# A nanobody against a LuxR-family regulator

The starting design is a nanobody (VHH) modelled on a LuxR-family transcriptional regulator from Paenibacillus larvae, possibly one domain of it. All structures and binding effects here are computed; none is measured. Numbering runs sequentially along each chain.

Target: MYTTALFEKLSERETKLLCLLACGYNDKEIAHQLFISRRRVGEIISNLKQKLDVSTRVGLGIIAYHLHLIELQDMKRKSQMASENES

Starting nanobody: QVQLQESGGGLVQPGGSLRLSCAASGDISLGLAAGWYRQAPGHQRELVAVKRALHTPEYTESVKGRFTISRDNARKMVYLQMNSLKPEDTAVYYCNAESLRVLGPPGEFYDYWGQGTQVTVSS

A model of the two together, with the target as the first chain:
């Protein structure tokens, strides 16, 4: 009902950030992938929480899956970046 | 290996209709951006229609009002309904989707392309 019109206000960058966040990428990784600063990542996340009326990153991830922005395969058991930290 | 597969092309008379379909393999998401491009002999590939996440569909001017893109997320399909076809619509039509990369470095977005389906509009 009300969420479709709200969602149409997201930019392409905001939507791609939401995809990466939902897949478990941290702010440093997101900043690297989108060629923006970590500060800008934090600003966009705050804007997404307001626009989508959710208070948590978990809520943002649920929205991303609900909108079919990602598939379950995108959330691999551990990310390539996370596995690099185990040594 | 084919990750987007088009179907539904063919020969049709001017004024006729066709419905193109594109099936995505299990790892490709259609939710971010999925669309259709076309290429006629001697021309560059051009955008026809695209559905981006959280936006209304966008169409090239020459097809507005005649073509309709739609998406079925559950079936992982994107469609192009083509009505009032004209000879200038004759081209190979390609399905395209932007999604997280299935193979290679994680976290990168990549454009996936189908093999194309021929649409011919002639008397």
């Amino acid at each position: 009902m009300y969420t479709t019109a709200l969602f149409e206000k997201l930019s392409e960058r905001e939507t791609k950030l939401l995809c990466l966040l939902a897949c478990g990428y941290n702010d440093k990784e997101i900043a690297h992938q989108l060629f923006i600063s970590r500060r800008r990542v934090g600003e966009i996340i705050s804007n997404l929480k307001q626009k989508l009326d959710v208070s948590t990153r978990v809520g943002l991830g649920i929205i991303a899956y609900h909108l079919h922005l990602i598939e379950l395969q995108d959330m691999k058991r551990k990310s390539q970046m996370a596995s690099e930290n185990e040594s | 290996q084919v990750q987007l597969q088009e179907s539904g092309g063919g020969l049709v008379q001017p004024g006729g209709s066709l419905r193109l379909s594109c099936a995505a393999s299990g790892d490709i998401s259609l939710g971010l951006a999925a669309g259709w491009y076309r290429q006629a002999p001697g021309h560059q590939r051009e955008l026809v229609a695209v559905k981006r996440a959280l936006h209304t569909p966008e169409y090239t001017e020459s097809v507005k009002g005649r073509f309709t893109i739609s998406r079925d997320n559950a079936r992982k399909m994107v469609y192009l309904q083509m009505n009032s076809l004209k000879p200038e619509d004759t081209a190979v039509y390609y399905c395209n989707a932007e999604s997280l990369r299935v193979l290679g470095p994680p976290g990168e977005f990549y454009d996936y392309w189908g093999q194309g389906t021929q649409v011919t509009v002639s008397s």

In CDR1, S29 and G31 hydrogen-bond to the target's backbone around H68, while L32 lies against target T15 and K16. CDR2's L54 rests on target F7, L10 and L67. In CDR3, E98 forms a salt bridge with target K16, F109 covers target K16, C19 and L20, and L100 and G107 reach target D74 and Y25, respectively.

Substitutions are always in the nanobody. Each mutant is built on and compared with the baseline, the best design so far.

## CDR1 and the CDR3 loop

Q: A basic question: what does S29N+G107T do to affinity?

A: It reduces predicted affinity. S29 bonds to the backbone of target H68 and L69, and G107's backbone to target Y25. Both replacements are bulkier and might crowd these close approaches, but the mutant has no reliable pose to check.

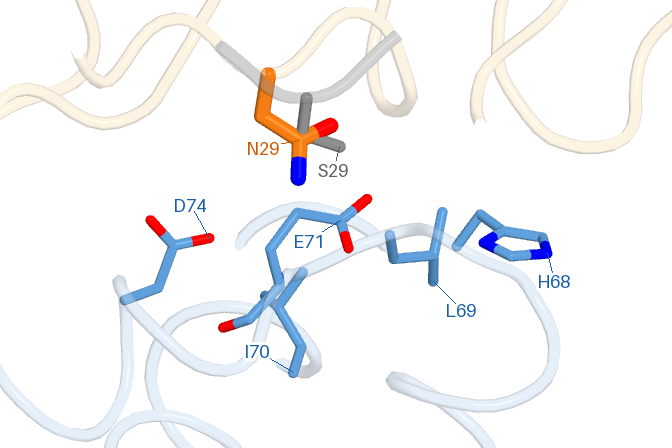
S29N near target H68, L69 and I70, with the old side chain gray, the new one orange and target residues blue. Here and below, any dashes link polar atoms that lie close in one sampled model; the text counts only contacts that most of the models share.

Q: How does V102N+G107A look for binding?

A: Promising: predicted binding improves, and both substitutions enter the baseline. V102 has no steady contact, whereas N102 hydrogen-bonds with target Y25, D74 and K78, a polar setting that plausibly suits an amide. A107 keeps the backbone bond to target Y25, adds one to Q33, and packs against Y25. The pair shares the credit.

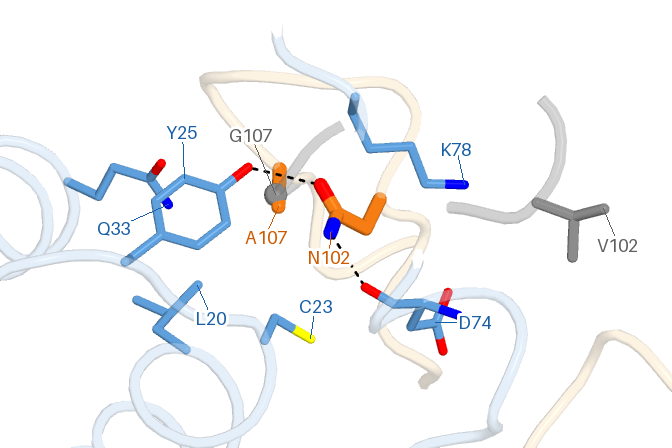
V102N+G107A near target Y25, Q33, D74 and K78, with the old binder laid onto the new pose.

Q: Consider T56S+N102V. Does it raise, lower or preserve binding?

A: It lowers predicted binding. T56 in CDR2 has no steady contact to lose, while valine removes the amide facing target Y25 and D74. That makes position 102 the likelier cause, though the mutant's placement is uncertain.

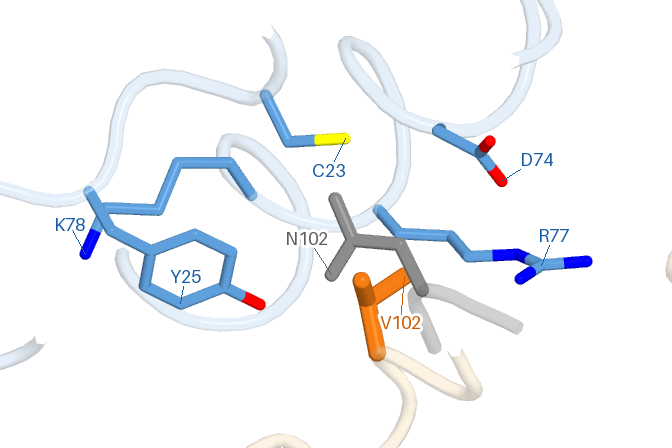
N102V near target Y25, D74 and K78.

Q: What does S29F+G104V do to affinity?

A: Predicted affinity falls, and no trustworthy pose emerges. Phenylalanine lacks the hydroxyl that serine can offer the backbone of target L69. G104 only grazes target Y25 and K78, but valine there could restrict the loop's bending.

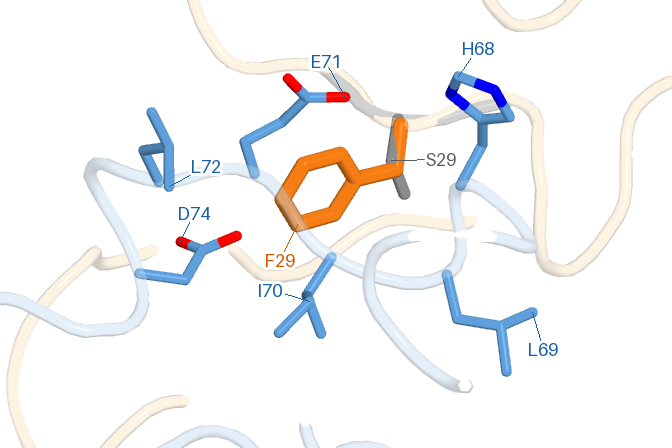
S29F near target L69, I70 and E71, with the mutant laid onto the earlier design's pose.

Q: How does E98Q+A107I look?

A: Poor; modelled binding deteriorates. Glutamine removes a like-charge approach to target E12 but also gives up the salt bridge with K16. Isoleucine may be too large where A107 meets target Y25 and Q33. Without a dependable pose, both explanations are tentative.

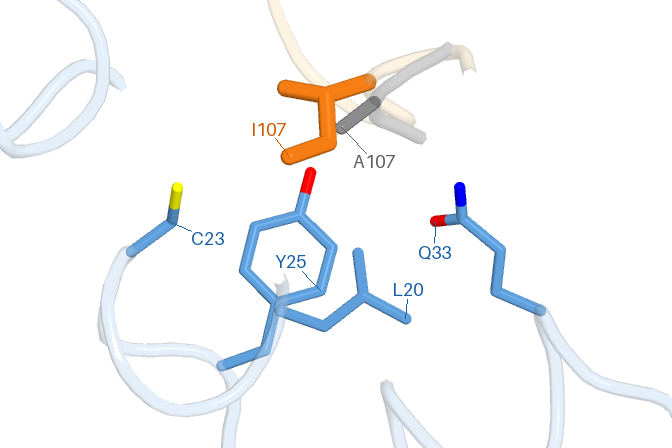
A107I near target Y25 and Q33.

Q: Does P105W+A107W raise, lower or preserve binding?

A: It lowers expected binding. P105 only brushes target Y25 and K78, while A107 sits close against Y25. Two large indole rings could crowd this turn or reshape it, but the model cannot place the mutant with confidence.

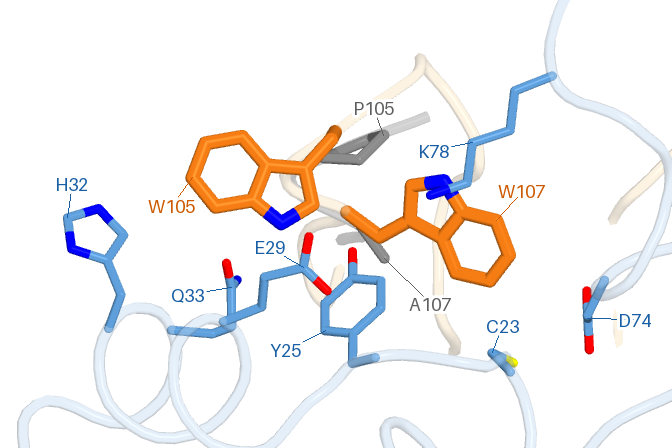
P105W+A107W near target Y25, Q33 and K78.

Q: What happens to affinity with L32A+L100I?

A: It is predicted to drop. L32 lies on target T15, and L100 now on target C23 and D74. Alanine shortens one side chain and isoleucine moves the other's branch toward the backbone, perhaps loosening the fit. The resulting pose is unresolved.

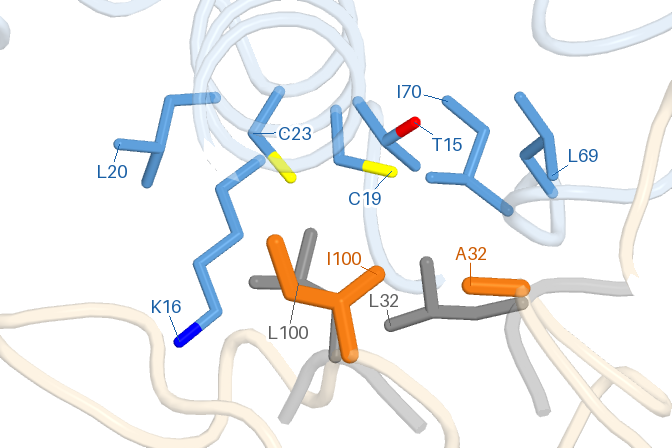
L32A+L100I near target T15, C19 and C23.

## The CDR2 patch and neighboring loops

Q: How does L54F look for binding?

A: Promising: computed binding improves, and F54 joins the baseline. The ring keeps leucine's contacts with target F7, L10 and L67 and extends to T15 and L69. This largely hydrophobic patch apparently has room for a broader side chain.

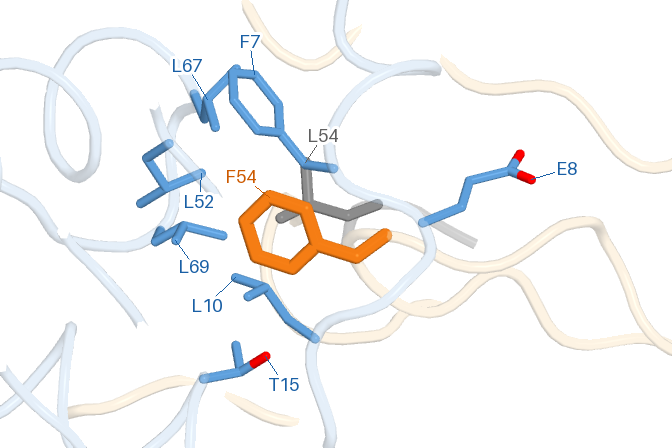
L54F among target F7, L10, T15, L67 and L69.

Q: Consider S29P. Which way does binding move?

A: Sharply down, by prediction. Proline packs against target L69, I70 and E71 but cannot donate serine's hydrogen bond to the L69 backbone. Nanobody G31 also loses its backbone bond with target H68. Added packing seems a poor trade for these bonds.

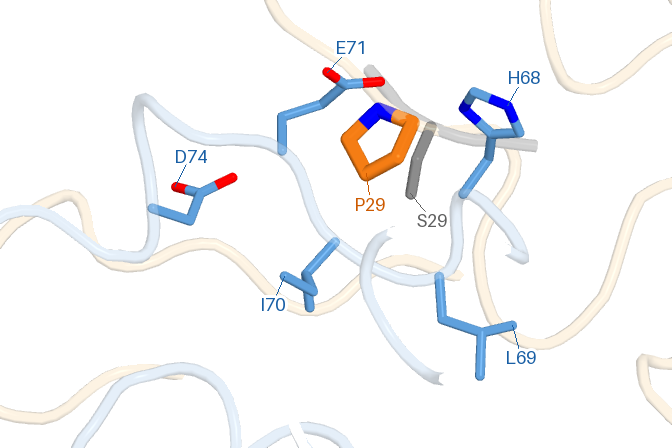
S29P beside target H68, L69, I70 and E71.

Q: What does E108R do to affinity?

A: It raises predicted affinity, and R108 is carried forward. Either side chain at this CDR3 position only skims target Q33, although nanobody F54 gains a contact with target T4. The charge reversal may act indirectly; the local contacts do not explain the gain.

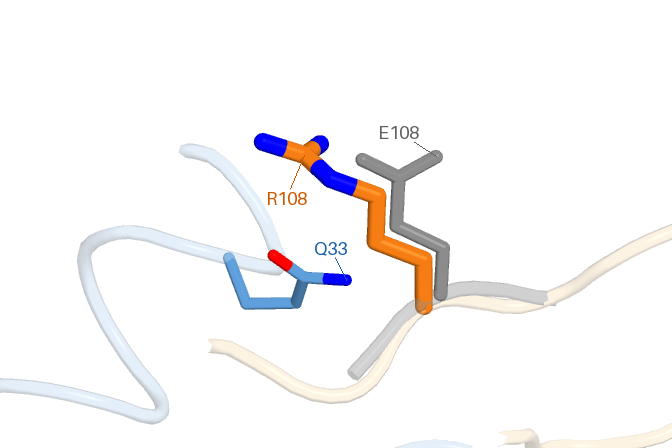
E108R near target Q33.

Q: How does L100P look?

A: Very poor; modelled binding deteriorates greatly. L100 now spans target C19, L20 and C23. Proline keeps C19 and touches I70 but leaves the other two, and nanobody G31 loses its bond to target H68. The short, rigid ring probably covers this helix less well.

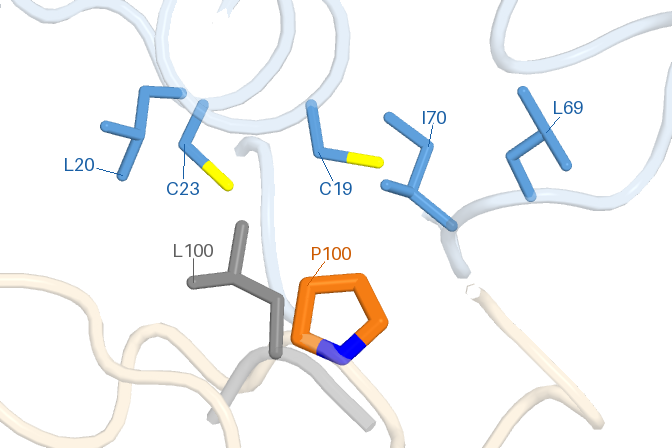
L100P near target C19, L20, C23 and I70.

## The polar rim

Q: Does H55Q+N102V raise, lower or preserve binding?

A: It lowers predicted binding. In CDR2, Q55 keeps histidine's bond to the backbone of target L10 but loses its packing on K9. V102 holds on to target D74, yet lacks the bond N102 now makes to the M75 backbone. Either loss could matter.

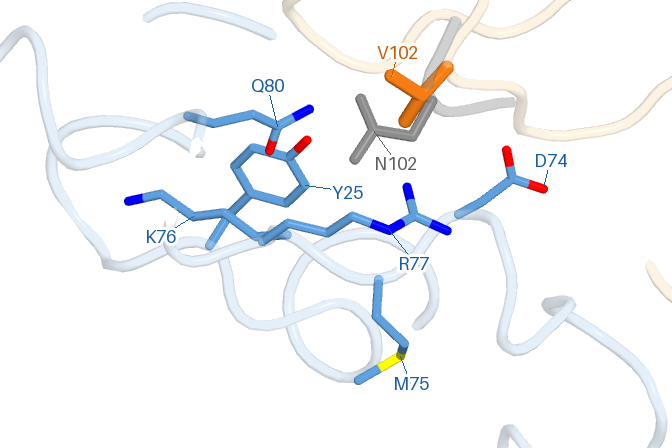
N102V near target D74 and M75.

Q: What does N102V+R108E do to affinity?

A: It greatly reduces predicted affinity. V102 packs against target D74 and R77 without asparagine's hydrogen bonds, and E108 has no steady contact, reversing an earlier gain. The nanobody also loses R101's salt bridge to target D74 and A107's bond to target Y25, suggesting a wider loosening of CDR3.

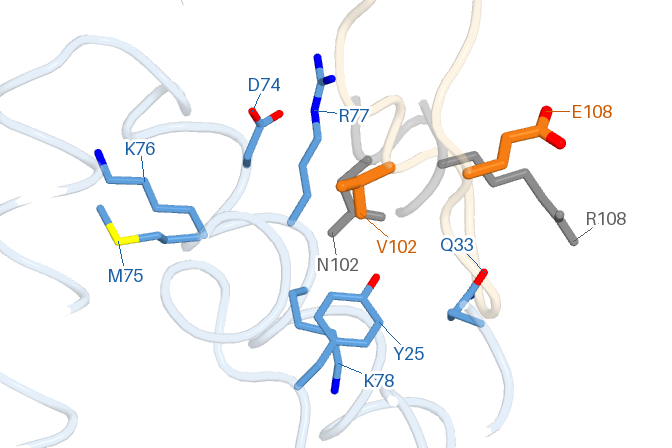
N102V+R108E near target Y25, Q33, D74 and R77.

Q: How does L30I+H55Q look for binding?

A: Promising: predicted binding improves, and both substitutions enter the baseline. L30 hardly reaches target H68, and I30 has no steady contact. Q55 again keeps the bond to target L10. The benefit may be indirect: nanobody R52 gains a salt bridge with target E12, F54 reaches target L18 while leaving T4, and framework A74 meets target H68. Neither substitution is isolated, but this result points to N102V as the liability in H55Q+N102V.

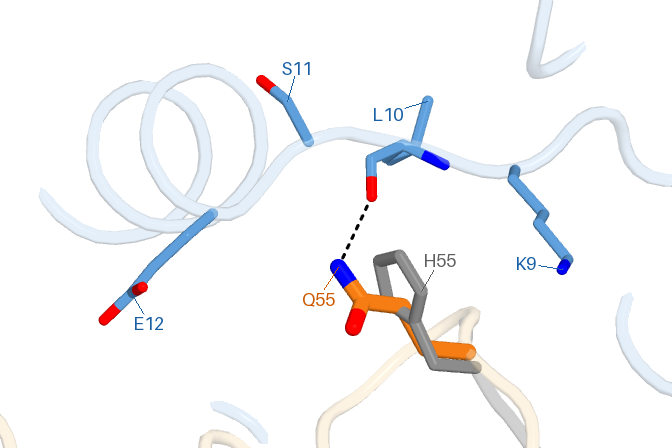
H55Q near target K9, L10 and E12.

## CDR3 along the target's K16–C23 helix

Q: Consider L100E. Does it raise, lower or preserve binding?

A: It lowers computed binding substantially. Glutamate keeps target L20 and hydrogen-bonds to Y25 but leaves C19 and C23, and nanobody R101 loses its salt bridge to target D74. A carboxylate seems ill suited to this nonpolar surface.

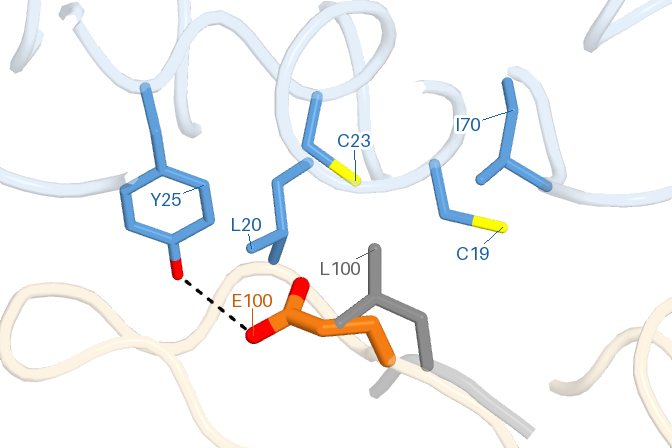
L100E near target C19, L20, C23 and Y25.

Q: What does S29E+F109L do to affinity?

A: Predicted affinity plunges, and the pose is uncertain. Glutamate replaces the serine bonded to target L69 and could be repelled by neighboring target E71. Leucine offers less surface than F109's ring to target K16, C19 and L20. Both may contribute.

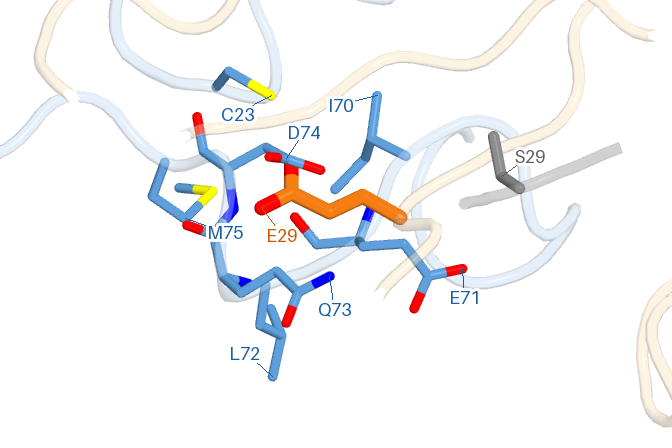
S29E near target I70, E71 and D74, with the mutant laid onto the earlier design's pose.

Q: How does R101N+F109Y look?

A: Very poor; expected binding deteriorates sharply. Neutral N101 only grazes target D74, where arginine forms a salt bridge. Y109 bonds to the backbone of target K16 and still packs on K16 and L20, but loses C19, as does nanobody L100. The new bond apparently cannot offset these losses.

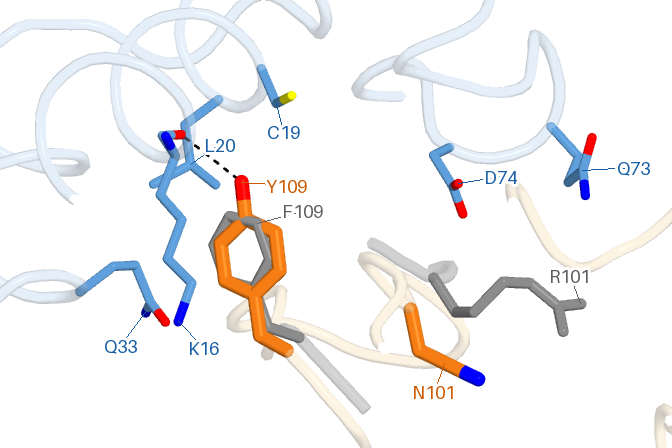
R101N+F109Y near target K16, C19, L20 and D74.

Q: Which way does R108T+F109N move binding?

A: Far down, by prediction, with no credible pose. Threonine removes the arginine favored earlier, though it scarcely meets target Q33. Small, polar asparagine is unlikely to cover target K16, C19 and L20 as phenylalanine does.

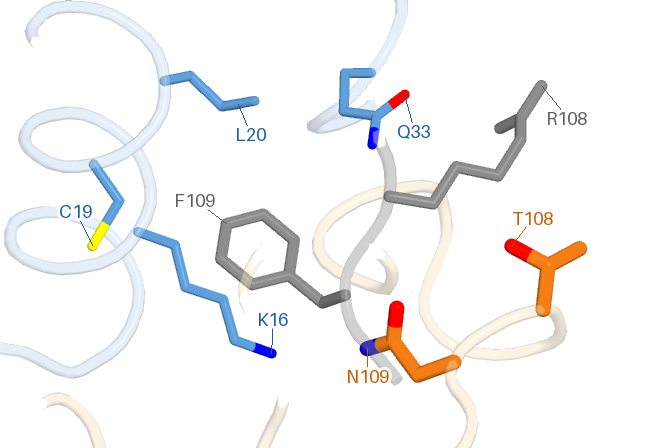
R108T+F109N near target K16, C19, L20 and Q33, with the mutant laid onto the earlier design's pose.

Q: What does N102T+F109I do to affinity?

A: It reduces predicted affinity greatly. T102 bonds to target D74 but loses asparagine's links to M75 and Q80. I109 touches only target K16, leaving C19 and L20. The nanobody also loses E98's salt bridge to target K16 and S29's bond to target L69. Hydrophobicity alone may not suffice at 109, though the substitutions are not separated.

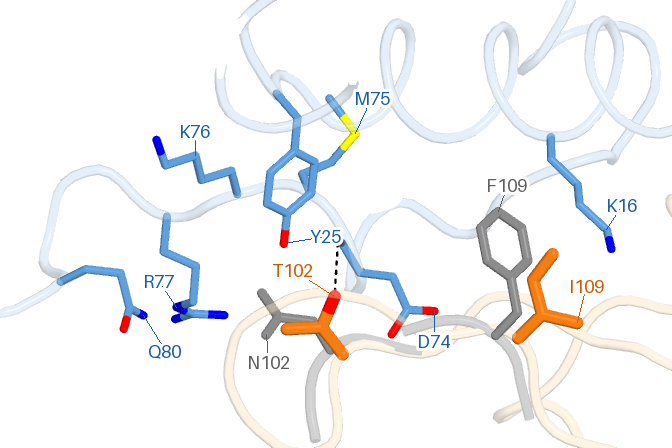
N102T+F109I near target K16, D74, M75 and Q80.

## The whole interface

The best design carries L30I, L54F, H55Q, V102N, G107A and E108R. It is predicted to bind far better than the start, with a confidently modelled interface.

Final nanobody: QVQLQESGGGLVQPGGSLRLSCAASGDISIGLAAGWYRQAPGHQRELVAVKRAFQTPEYTESVKGRFTISRDNARKMVYLQMNSLKPEDTAVYYCNAESLRNLGPPARFYDYWGQGTQVTVSS

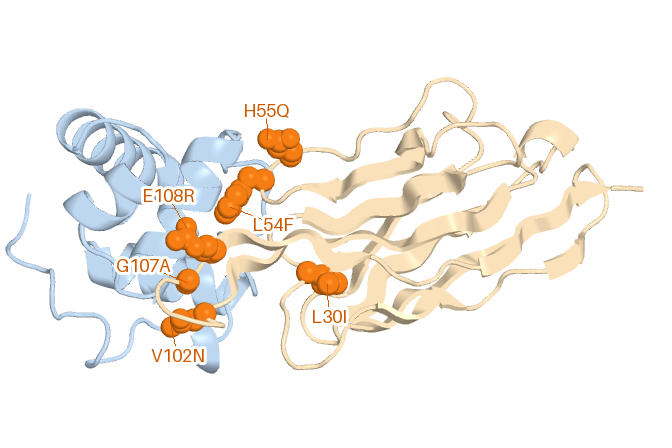
The final complex, with the target pale blue, the nanobody pale orange and side chains that differ from the start as orange spheres.

The predictions favor two hydrophobic anchors: an aromatic F54 on the patch around target F7, L10, L67 and L69, and L100 with F109 across target C19 and L20. Single substitutions support the choices at 54 and 100; the case for F109 rests on paired ones.

Around these anchors, they favor a small hydrogen-bond donor, S29, beside the backbone of target L69, an amide, N102, near target D74 and M75, and a compact A107 against target Y25. Nanobody R52, E98 and R101 offer complementary charges to target E12, K16 and D74, respectively. R108 is preferred over glutamate for unclear reasons.

The clearest things to avoid are proline at 29 and proline or glutamate at 100. Paired substitutions also argue against bulk at 29 or 107, valine at 102, and replacing F109. In these models, a new contact seldom pays for disturbing established hydrogen bonds or hydrophobic cover.